A phenylalanine juts from a strand of the DUF306 domain-containing protein from Microbacterium, on a nonpolar patch edged with charged side chains. This protein is the target of an 80-residue helical minibinder.

The target sequence, which may be one domain of the protein: MSITIAAVLALTGCAGPQITSPVGEWVAVNDDDGSLSIRPDGTFTMTDASFNPLQGRDADNDFNATGTWLTARDNAEIALDFEEASQGSRDVEPRIYFVPFRSGTLRFQDAEGLFDIEFRLVDETSE

The starting binder: SKSIDEMYSFLENLTADDLKKIEGFDFSNIDSFSKEEMADMVSKILGNSDFDAADVDDEDEEMMFLMLELLKRKLQRRKQ

Structure prediction before any mutation:
Amino acid sequence: MSITIAAVLALTGCAGPQITSPVGEWVAVNDDDGSLSIRPDGTFTMTDASFNPLQGRDADNDFNATGTWLTARDNAEIALDFEEASQGSRDVEPRIYFVPFRSGTLRFQDAEGLFDIEFRLVDETSE
Amino acid sequence: SKSIDEMYSFLENLTADDLKKIEGFDFSNIDSFSKEEMADMVSKILGNSDFDAADVDDEDEEMMFLMLELLKRKLQRRKQ
Repeated sequence: MSITIAAVLALTGCAGPQITSPVGEWVAVNDDDGSLSIRPDGTFTMTDASFNPLQGRDADNDFNATGTWLTARDNAEIALDFEEASQGSRDVEPRIYFVPFRSGTLRFQDAEGLFDIEFRLVDETSE
Repeated sequence: SKSIDEMYSFLENLTADDLKKIEGFDFSNIDSFSKEEMADMVSKILGNSDFDAADVDDEDEEMMFLMLELLKRKLQRRKQ
């Protein structure tokens, strides 16, 4: 019935310039490499990404996925627990993927250097 | 640290068989676990006797808790 409002109060208690929650709409910095919606209910959606983080390969803006998320290490990282993922018409086996969350960016970097994509909040780029 | 790297690797390569092996573990009270209790449980899950609670720092402890919480959630979803 009634859900506690504690999570909402944590968001309204911002006293500094620090980004303390990954919740929001994220876009890739350098072009249309995809978007990422991270929601207060603990879910996320990745849409039209140019990379496949789960298999360490490029994509043709056709990687799409959903899952749940948790922050860790005092908000230095986000665990993305992928639940459904695809690249084009192929299903991709979901797995947990850890993303550095530093200085207001989410950075997806392949260990073999096949991709290095930074995401920023949609409202960050006010110019 | 090697212990943190091992935990990340386990989580990133988690299989249905891995989850099946740990279905019998009791995750209900992990919020109340001491550092020693977490280290013992993580050690059993990884099959690794290198975990020593005396050598666990705050960063290791956070990672251990994250690992246990993620496994708890995945087991809850699997039982659906």

The phenylalanine is target F98, and target L70, A72, A79 and I96 complete the patch. Around them lie target R73, E77, D81, E83 and R95. The binder meets this surface with helices 1 and 4, and has an L70 and an R73 of its own. Every swap is in the binder, and each variant is made from the best design so far and compared with it. Nothing here is tested in a laboratory: all structures and effects on binding are computed predictions.

## Variant 1: E59Y

Binder E59, on helix 4, forms a salt bridge with target R73. What does E59Y do?

Predicted affinity falls, and the starting design stays. The tyrosine finds no lasting contact, although binder M63 now rests against target R73. Giving up a charge pair for an unengaged ring probably explains the drop.

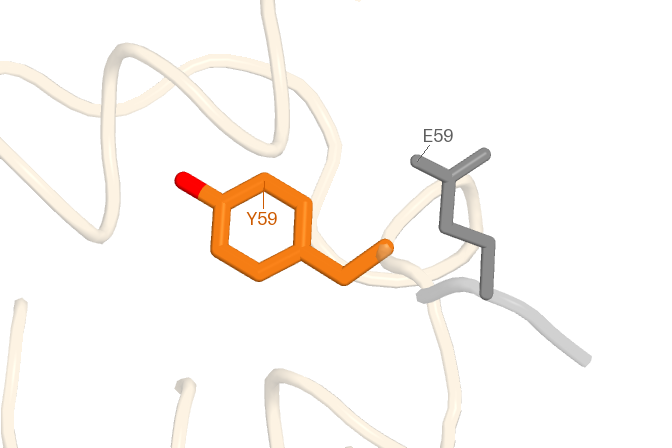
E59Y, with the old side chain in gray overlaid on the new pose in orange, and no target residue near enough to appear in blue. These views use one predicted model apiece and draw its polar contacts as dashes; only those that persist from model to model count as bonds in the text.

## Variant 2: Y8R/M63Y

Binder Y8, on helix 1, hydrogen-bonds to target R73 and E77 and lies against F98, which binder M63 on helix 4 only grazes. How does Y8R/M63Y fare?

Predicted affinity is about level, and neither swap is kept. Binder R8 pairs with target E77 and touches F98, but sits near the positive target R73. Binder Y63 contacts target A72, R73 and F98 and hydrogen-bonds to E77. The added contacts bring no clear benefit, and the effects of the swaps cannot be separated.

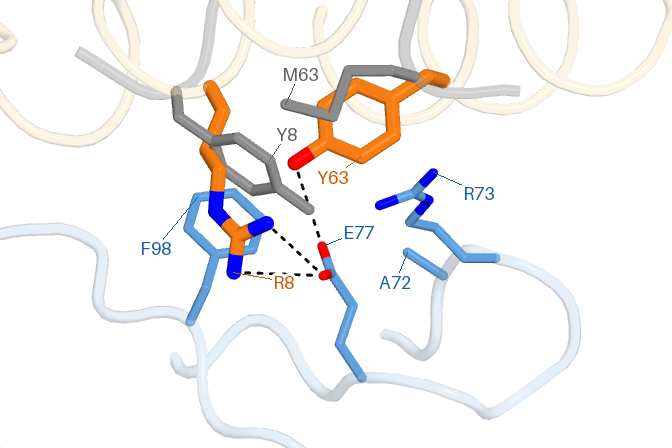
Y8R/M63Y with target A72, R73, E77 and F98.

## Variant 3: Y8K

Binder Y8 still lies against target R73, E77 and F98. What follows from Y8K alone?

This is a better predicted binder, and it becomes the best design so far. The lysine forms a salt bridge with target E77 and stays on F98, despite the like charge of target R73 nearby. Binder M63 and L66 also settle against target F98. The charge pair and closer packing plausibly help together; arginine makes the same bridge without a gain, but only in the company of M63Y.

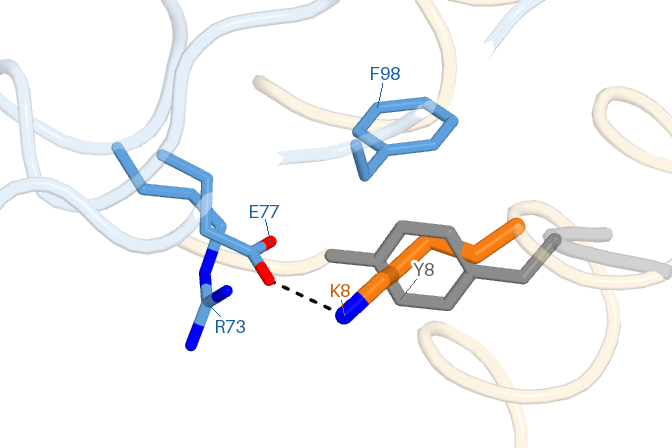
Y8K with target R73, E77 and F98.

## Variant 4: K74R

On helix 4, binder K74 makes a salt bridge with target D81. Does K74R, which preserves the charge, make a difference?

Predicted affinity rises, and K74R is carried forward with Y8K. The arginine keeps the bridge, hydrogen-bonds to the backbone of target F82 and leans on target I96. Its broad guanidinium group probably serves several partners more readily than a lysine amine can.

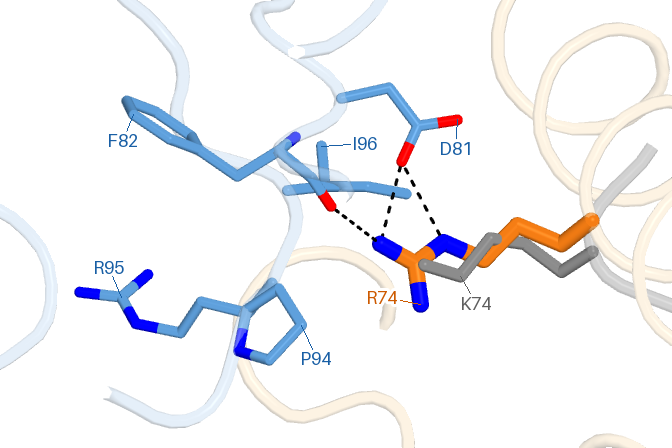
K74R with target D81, F82, P94, R95 and I96.

## Variant 5: L70D

Binder L70, on helix 4, nestles among target L70, A79, D81 and I96. What happens with L70D?

The variant is a poorer predicted binder and is set aside. The aspartate touches target R95 and I96 and hydrogen-bonds to the latter's backbone, but lies near the negative D81. The pose shifts, and binder L11 and E12 lose their packing. Repulsion and the loss of a nonpolar side chain are likely causes.

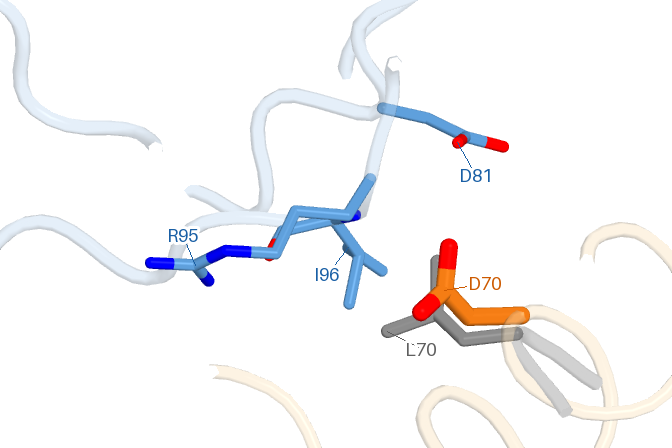
L70D with target D81, R95 and I96, the old binder overlaid on the new pose.

## Variant 6: M63I

Binder M63 now rests on target F98. How does the equally nonpolar side chain of M63I compare?

Predicted affinity falls, so methionine stays. The isoleucine only brushes target A72, and binder L66 loses its own contact with that alanine. A shorter, branched side chain seems unable to reach target F98 as methionine does.

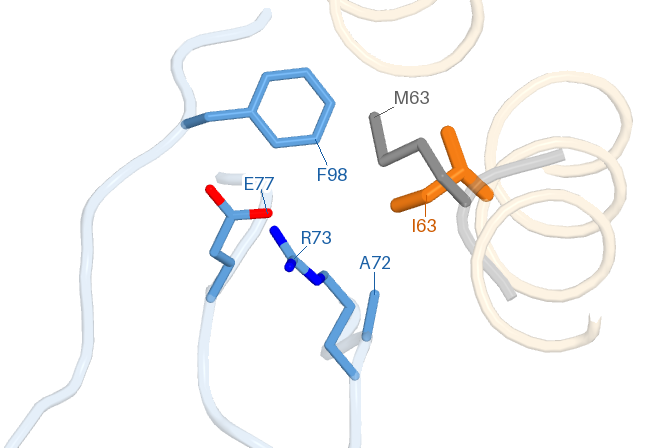
M63I with target A72, R73, E77 and F98.

## Variant 7: E59P

In the best design so far, binder E59 makes only glancing contact with target R73. What comes of E59P?

Predicted affinity hardly moves, and the swap is not kept. Proline has no steady partner, and binder E62 loses a hydrogen bond to the backbone of target R73. Unlike E59Y, this swap removes a glutamate that is scarcely engaged, which may be why it is tolerated.

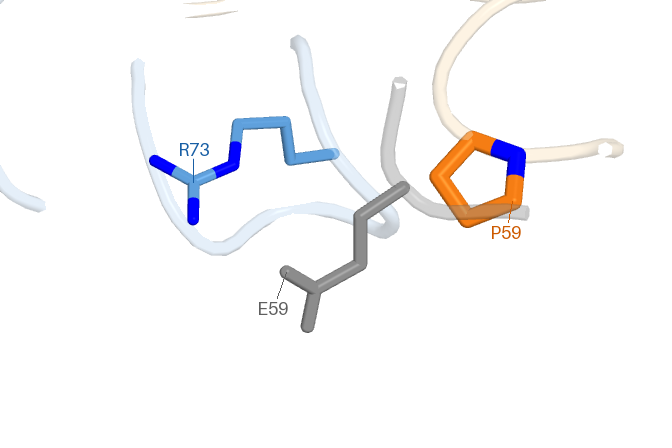
E59P beside target R73.

## Variant 8: E12N

Binder E12, on helix 1, lies against target F98 and hydrogen-bonds to its backbone. What is the effect of E12N?

A poorer predicted binder results, and E12 remains. The asparagine hydrogen-bonds to target R95 and leaves F98. It is probably too short to make the glutamate's contacts, though the lost charge could matter too.

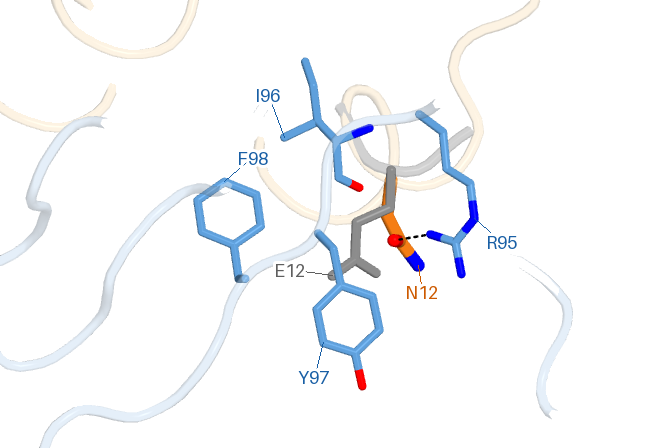
E12N with target R95, I96, Y97 and F98.

## Variant 9: A16V

Binder A16 sits on helix 2, with no lasting target contact. Does A16V matter?

There is no appreciable change in predicted affinity, and alanine stays. The valine also stands clear of the target, which likely explains the result. Binder E69 loses contact with target L70 at no evident cost.

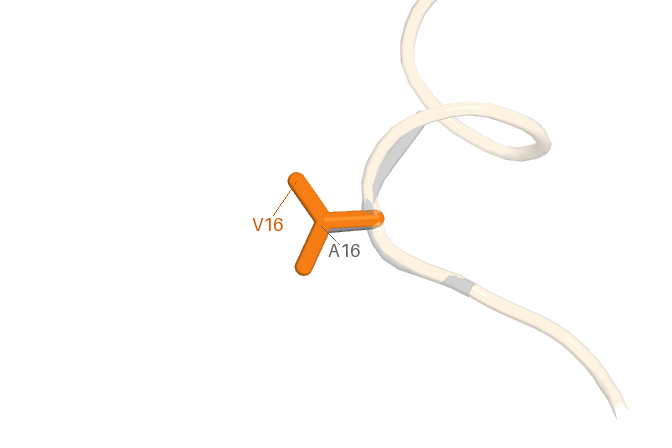
A16V, the old binder overlaid on the new pose, with no target residue near enough to draw.

## Variant 10: E12D

Binder E12 holds target F98 through packing and a bond to its backbone. What happens when E12D keeps the charge on a shorter side chain?

Predicted affinity falls sharply, and the swap is dropped. The aspartate forms a salt bridge with target R95 in place of the F98 contacts. Both shorter residues turn to target R95 and both lose ground, suggesting that this position needs reach and that negative charge alone is insufficient.

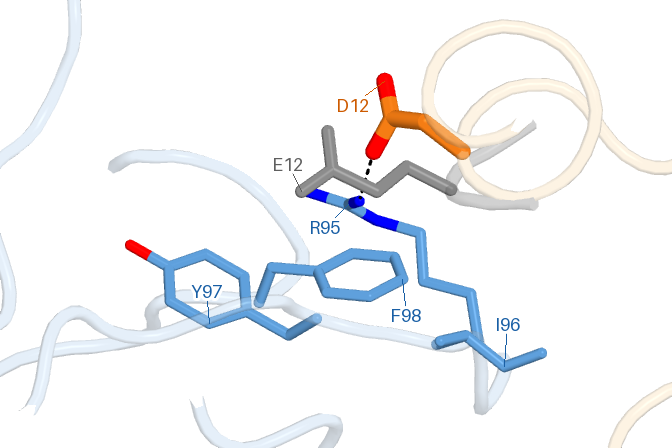
E12D with target R95, I96, Y97 and F98.

## Variant 11: L11F

On helix 1, binder L11 fits against target I96 and F98. How does L11F turn out?

It gives a far poorer predicted binder, so leucine is retained. The ring touches the same target residues, but binder E12 and L66 no longer pack against target F98. The extra bulk may crowd these neighbors away.

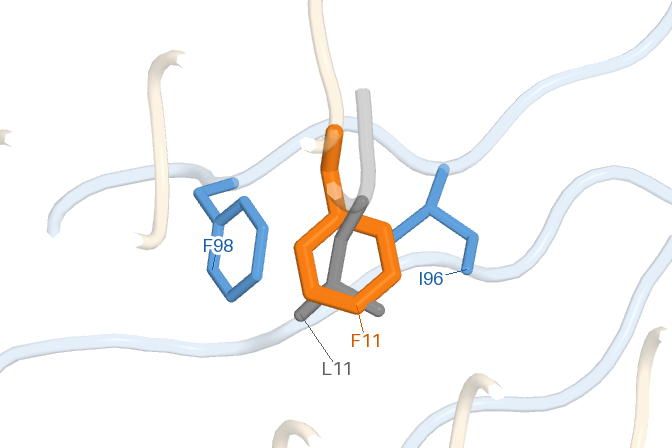
L11F with target I96 and F98.

## Variant 12: K8P/E12D

Binder K8 pairs with target E77, and both it and binder E12 contact target F98. Where does K8P/E12D lead?

Predicted affinity falls steeply, and neither swap is kept. The modelled pose is too uncertain for contacts to be read from it. Proline removes the positive charge and could disturb helix 1, but E12D causes a large drop by itself, so proline's share is unknown.

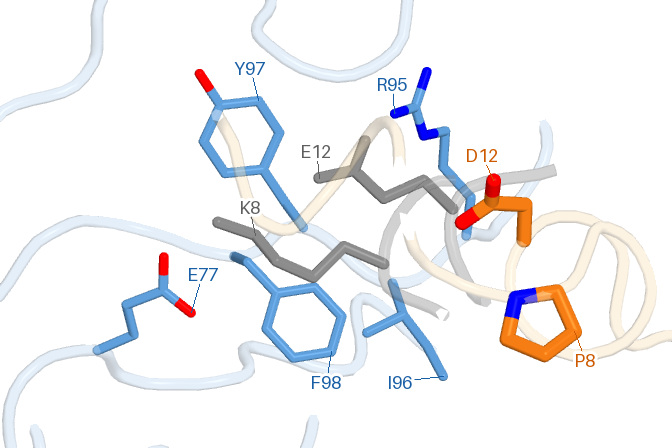
K8P/E12D with target E77, R95, I96, Y97 and F98.

## Variant 13: M63S

Binder M63 reaches from helix 4 to target F98. What does the small, polar side chain of M63S bring?

The result is a poorer predicted binder, and M63 stays. Serine makes no stable contact with the target. As with isoleucine, the likely problem is failure to reach target F98.

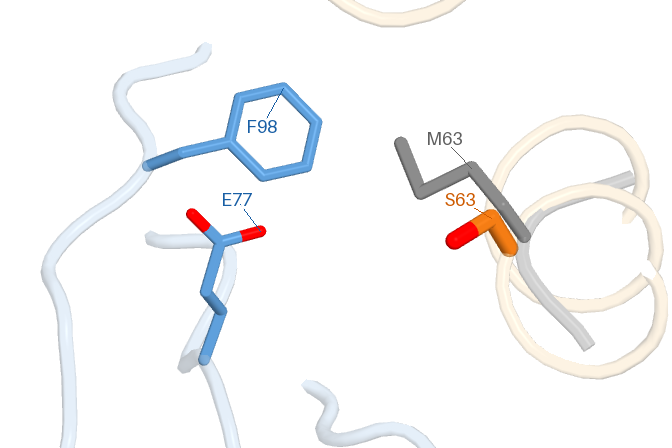
M63S with target E77 and F98.

## Variant 14: L11R

Binder L11 covers target I96 and F98. What if L11R puts a positive charge there?

Predicted affinity falls, and the variant is discarded. The arginine touches target F98 and bridges to E77, but leaves I96. Binder K8 loses its bridge to target E77, and both it and binder M63 come off target F98. The arginine appears to compete with its neighbors, and new bridges from binder E61 and E62 to target R73 do not compensate.

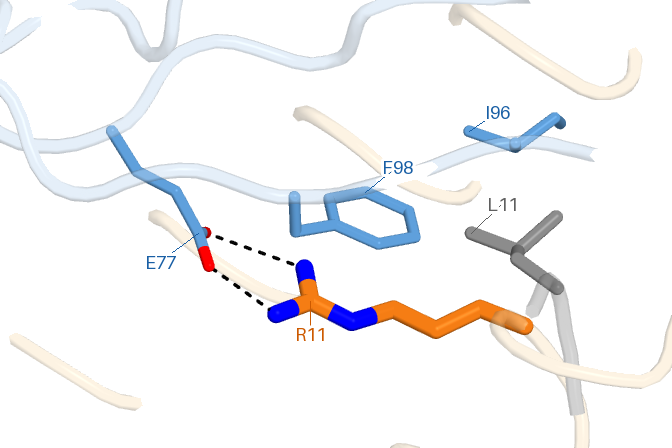
L11R with target E77, I96 and F98.

## Variant 15: R73L

Binder R73, on helix 4, lies along the nonpolar target L70. How does the design respond to R73L?

It becomes a poorer predicted binder, so arginine remains. The leucine has no steady contact with the target. Arginine's long stem probably spans a gap that leucine cannot, however well leucine's chemistry matches.

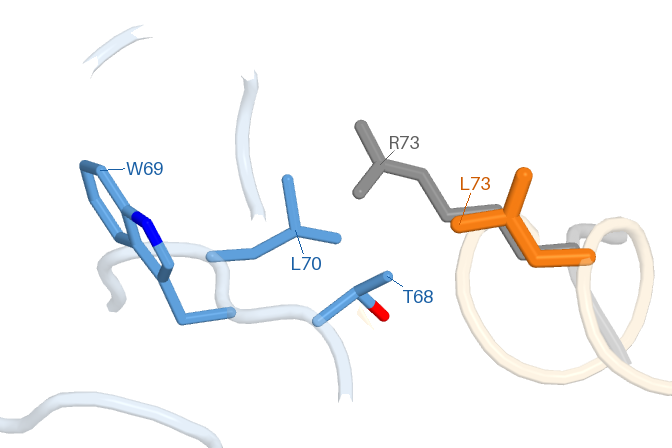
R73L with target T68, W69 and L70.

## Variant 16: M38K/L66V

Binder M38, on helix 3, has no regular target contact, while binder L66, on helix 4, touches target L70, A72, A79 and F98. What does M38K/L66V do?

Predicted affinity rises, and both swaps join the best design so far. Binder K38 stays off the interface, and V66 touches only target L70 and A72. The contacts do not explain the gain, and neither swap is tried alone, so neither can take the credit.

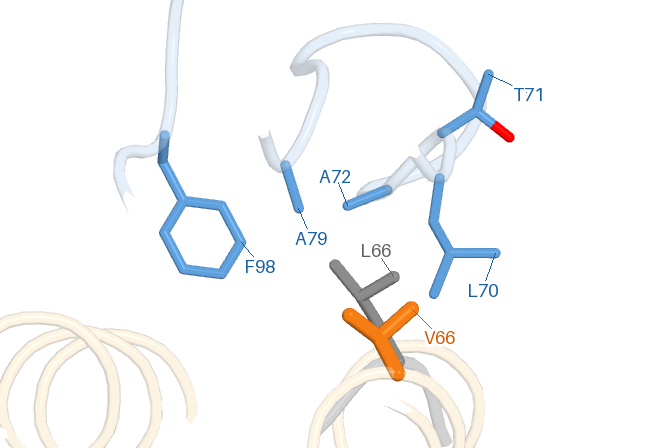
L66V with target L70, T71, A72, A79 and F98.

## Variant 17: K2Y/D60E

Neither binder K2, on helix 1, nor binder D60, on helix 4, engages the target consistently. How does K2Y/D60E compare?

Predicted affinity is essentially unchanged, and the pair is not adopted. The new side chains also lack stable target contacts, presumably leaving the interface much as it is.

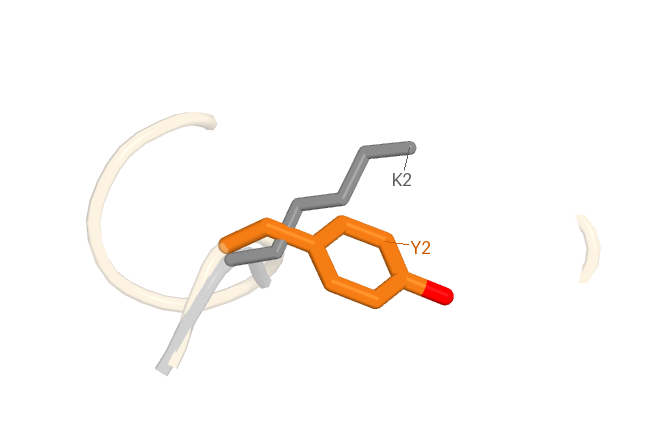
K2Y, with no target residue close enough to show.

## Variant 18: L70H

Binder L70 now sits against target L70, D81 and I96. What follows from L70H?

This is a much poorer predicted binder, and leucine stays. Histidine touches target D81 and I96 but loses target L70, while binder R74 loses its bond to the backbone of target F82. Like aspartate, the polar ring seems ill suited to this largely nonpolar spot.

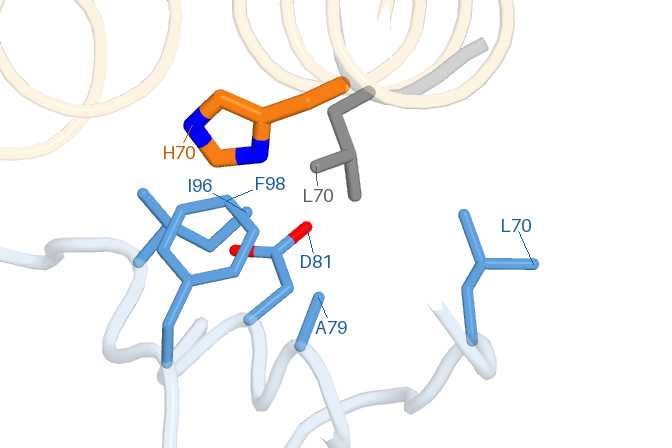
L70H with target L70, A79, D81, I96 and F98.

## Variant 19: A54P

Binder A54 lies in a loop and has no steady partner on the target. What is the effect of A54P?

Predicted affinity holds about even, and the swap is left out. Proline makes no lasting target contact either, and the loop can probably accommodate its rigid backbone.

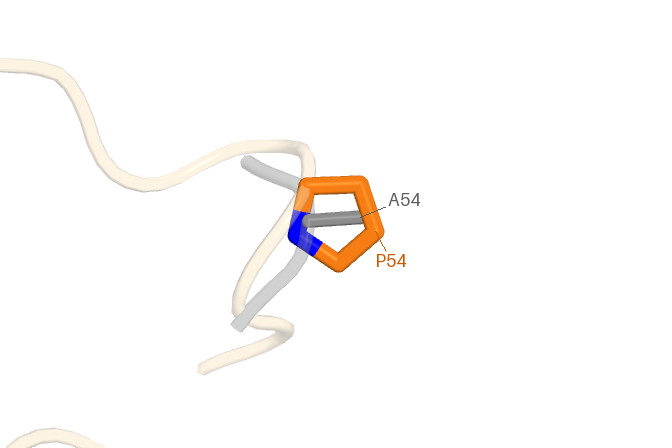
A54P, with no target residue within drawing range.

## The final design

The best design overall is variant 16, which carries Y8K/M38K/L66V/K74R. It is a far better predicted binder than the starting design, and its interface is modelled with confidence.

Its sequence: SKSIDEMKSFLENLTADDLKKIEGFDFSNIDSFSKEEKADMVSKILGNSDFDAADVDDEDEEMMFVMLELLKRRLQRRKQ

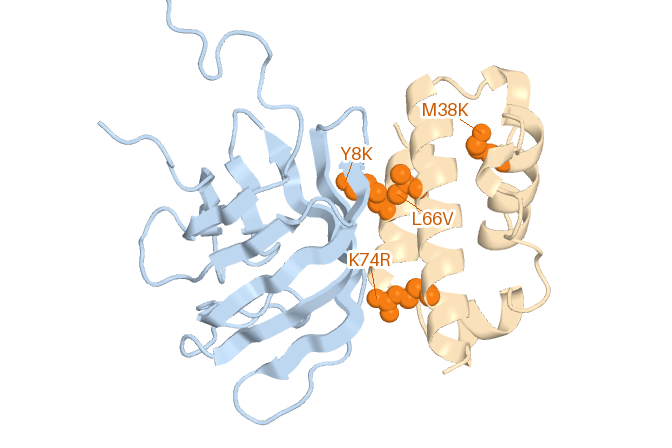
The final complex, with the target in pale blue, the binder in pale orange and the side chains that differ from the start as orange spheres.

## What this target wants

The predictions favor well-fitted nonpolar side chains over the target's central patch. Leucine at binder position 11 covers target I96 and F98, leucine at 70 spans target L70 and I96, and methionine at 63 reaches target F98. Valine at 66 sits on target L70 and A72, though it is favored only as part of a pair with M38K.

Around the patch, they favor long, charged side chains that also pack. These are lysine at binder position 8 for target E77 and F98, glutamate at 12 for target F98, arginine at 73 to reach target L70 or, in the final design, T68, and arginine at 74 for target D81 and the F82 backbone.

The predictions argue against shortening binder positions 12, 63 or 73, placing a bulky ring or a positive charge at 11, and putting a polar or acidic residue at 70. Binder E59 seems worth keeping where it bridges to target R73, as it does in the final design. The swaps tried at binder positions 2, 16, 54 and 60 make little difference to predicted affinity, and a new salt bridge is not favored when it comes at the expense of contacts around target F98.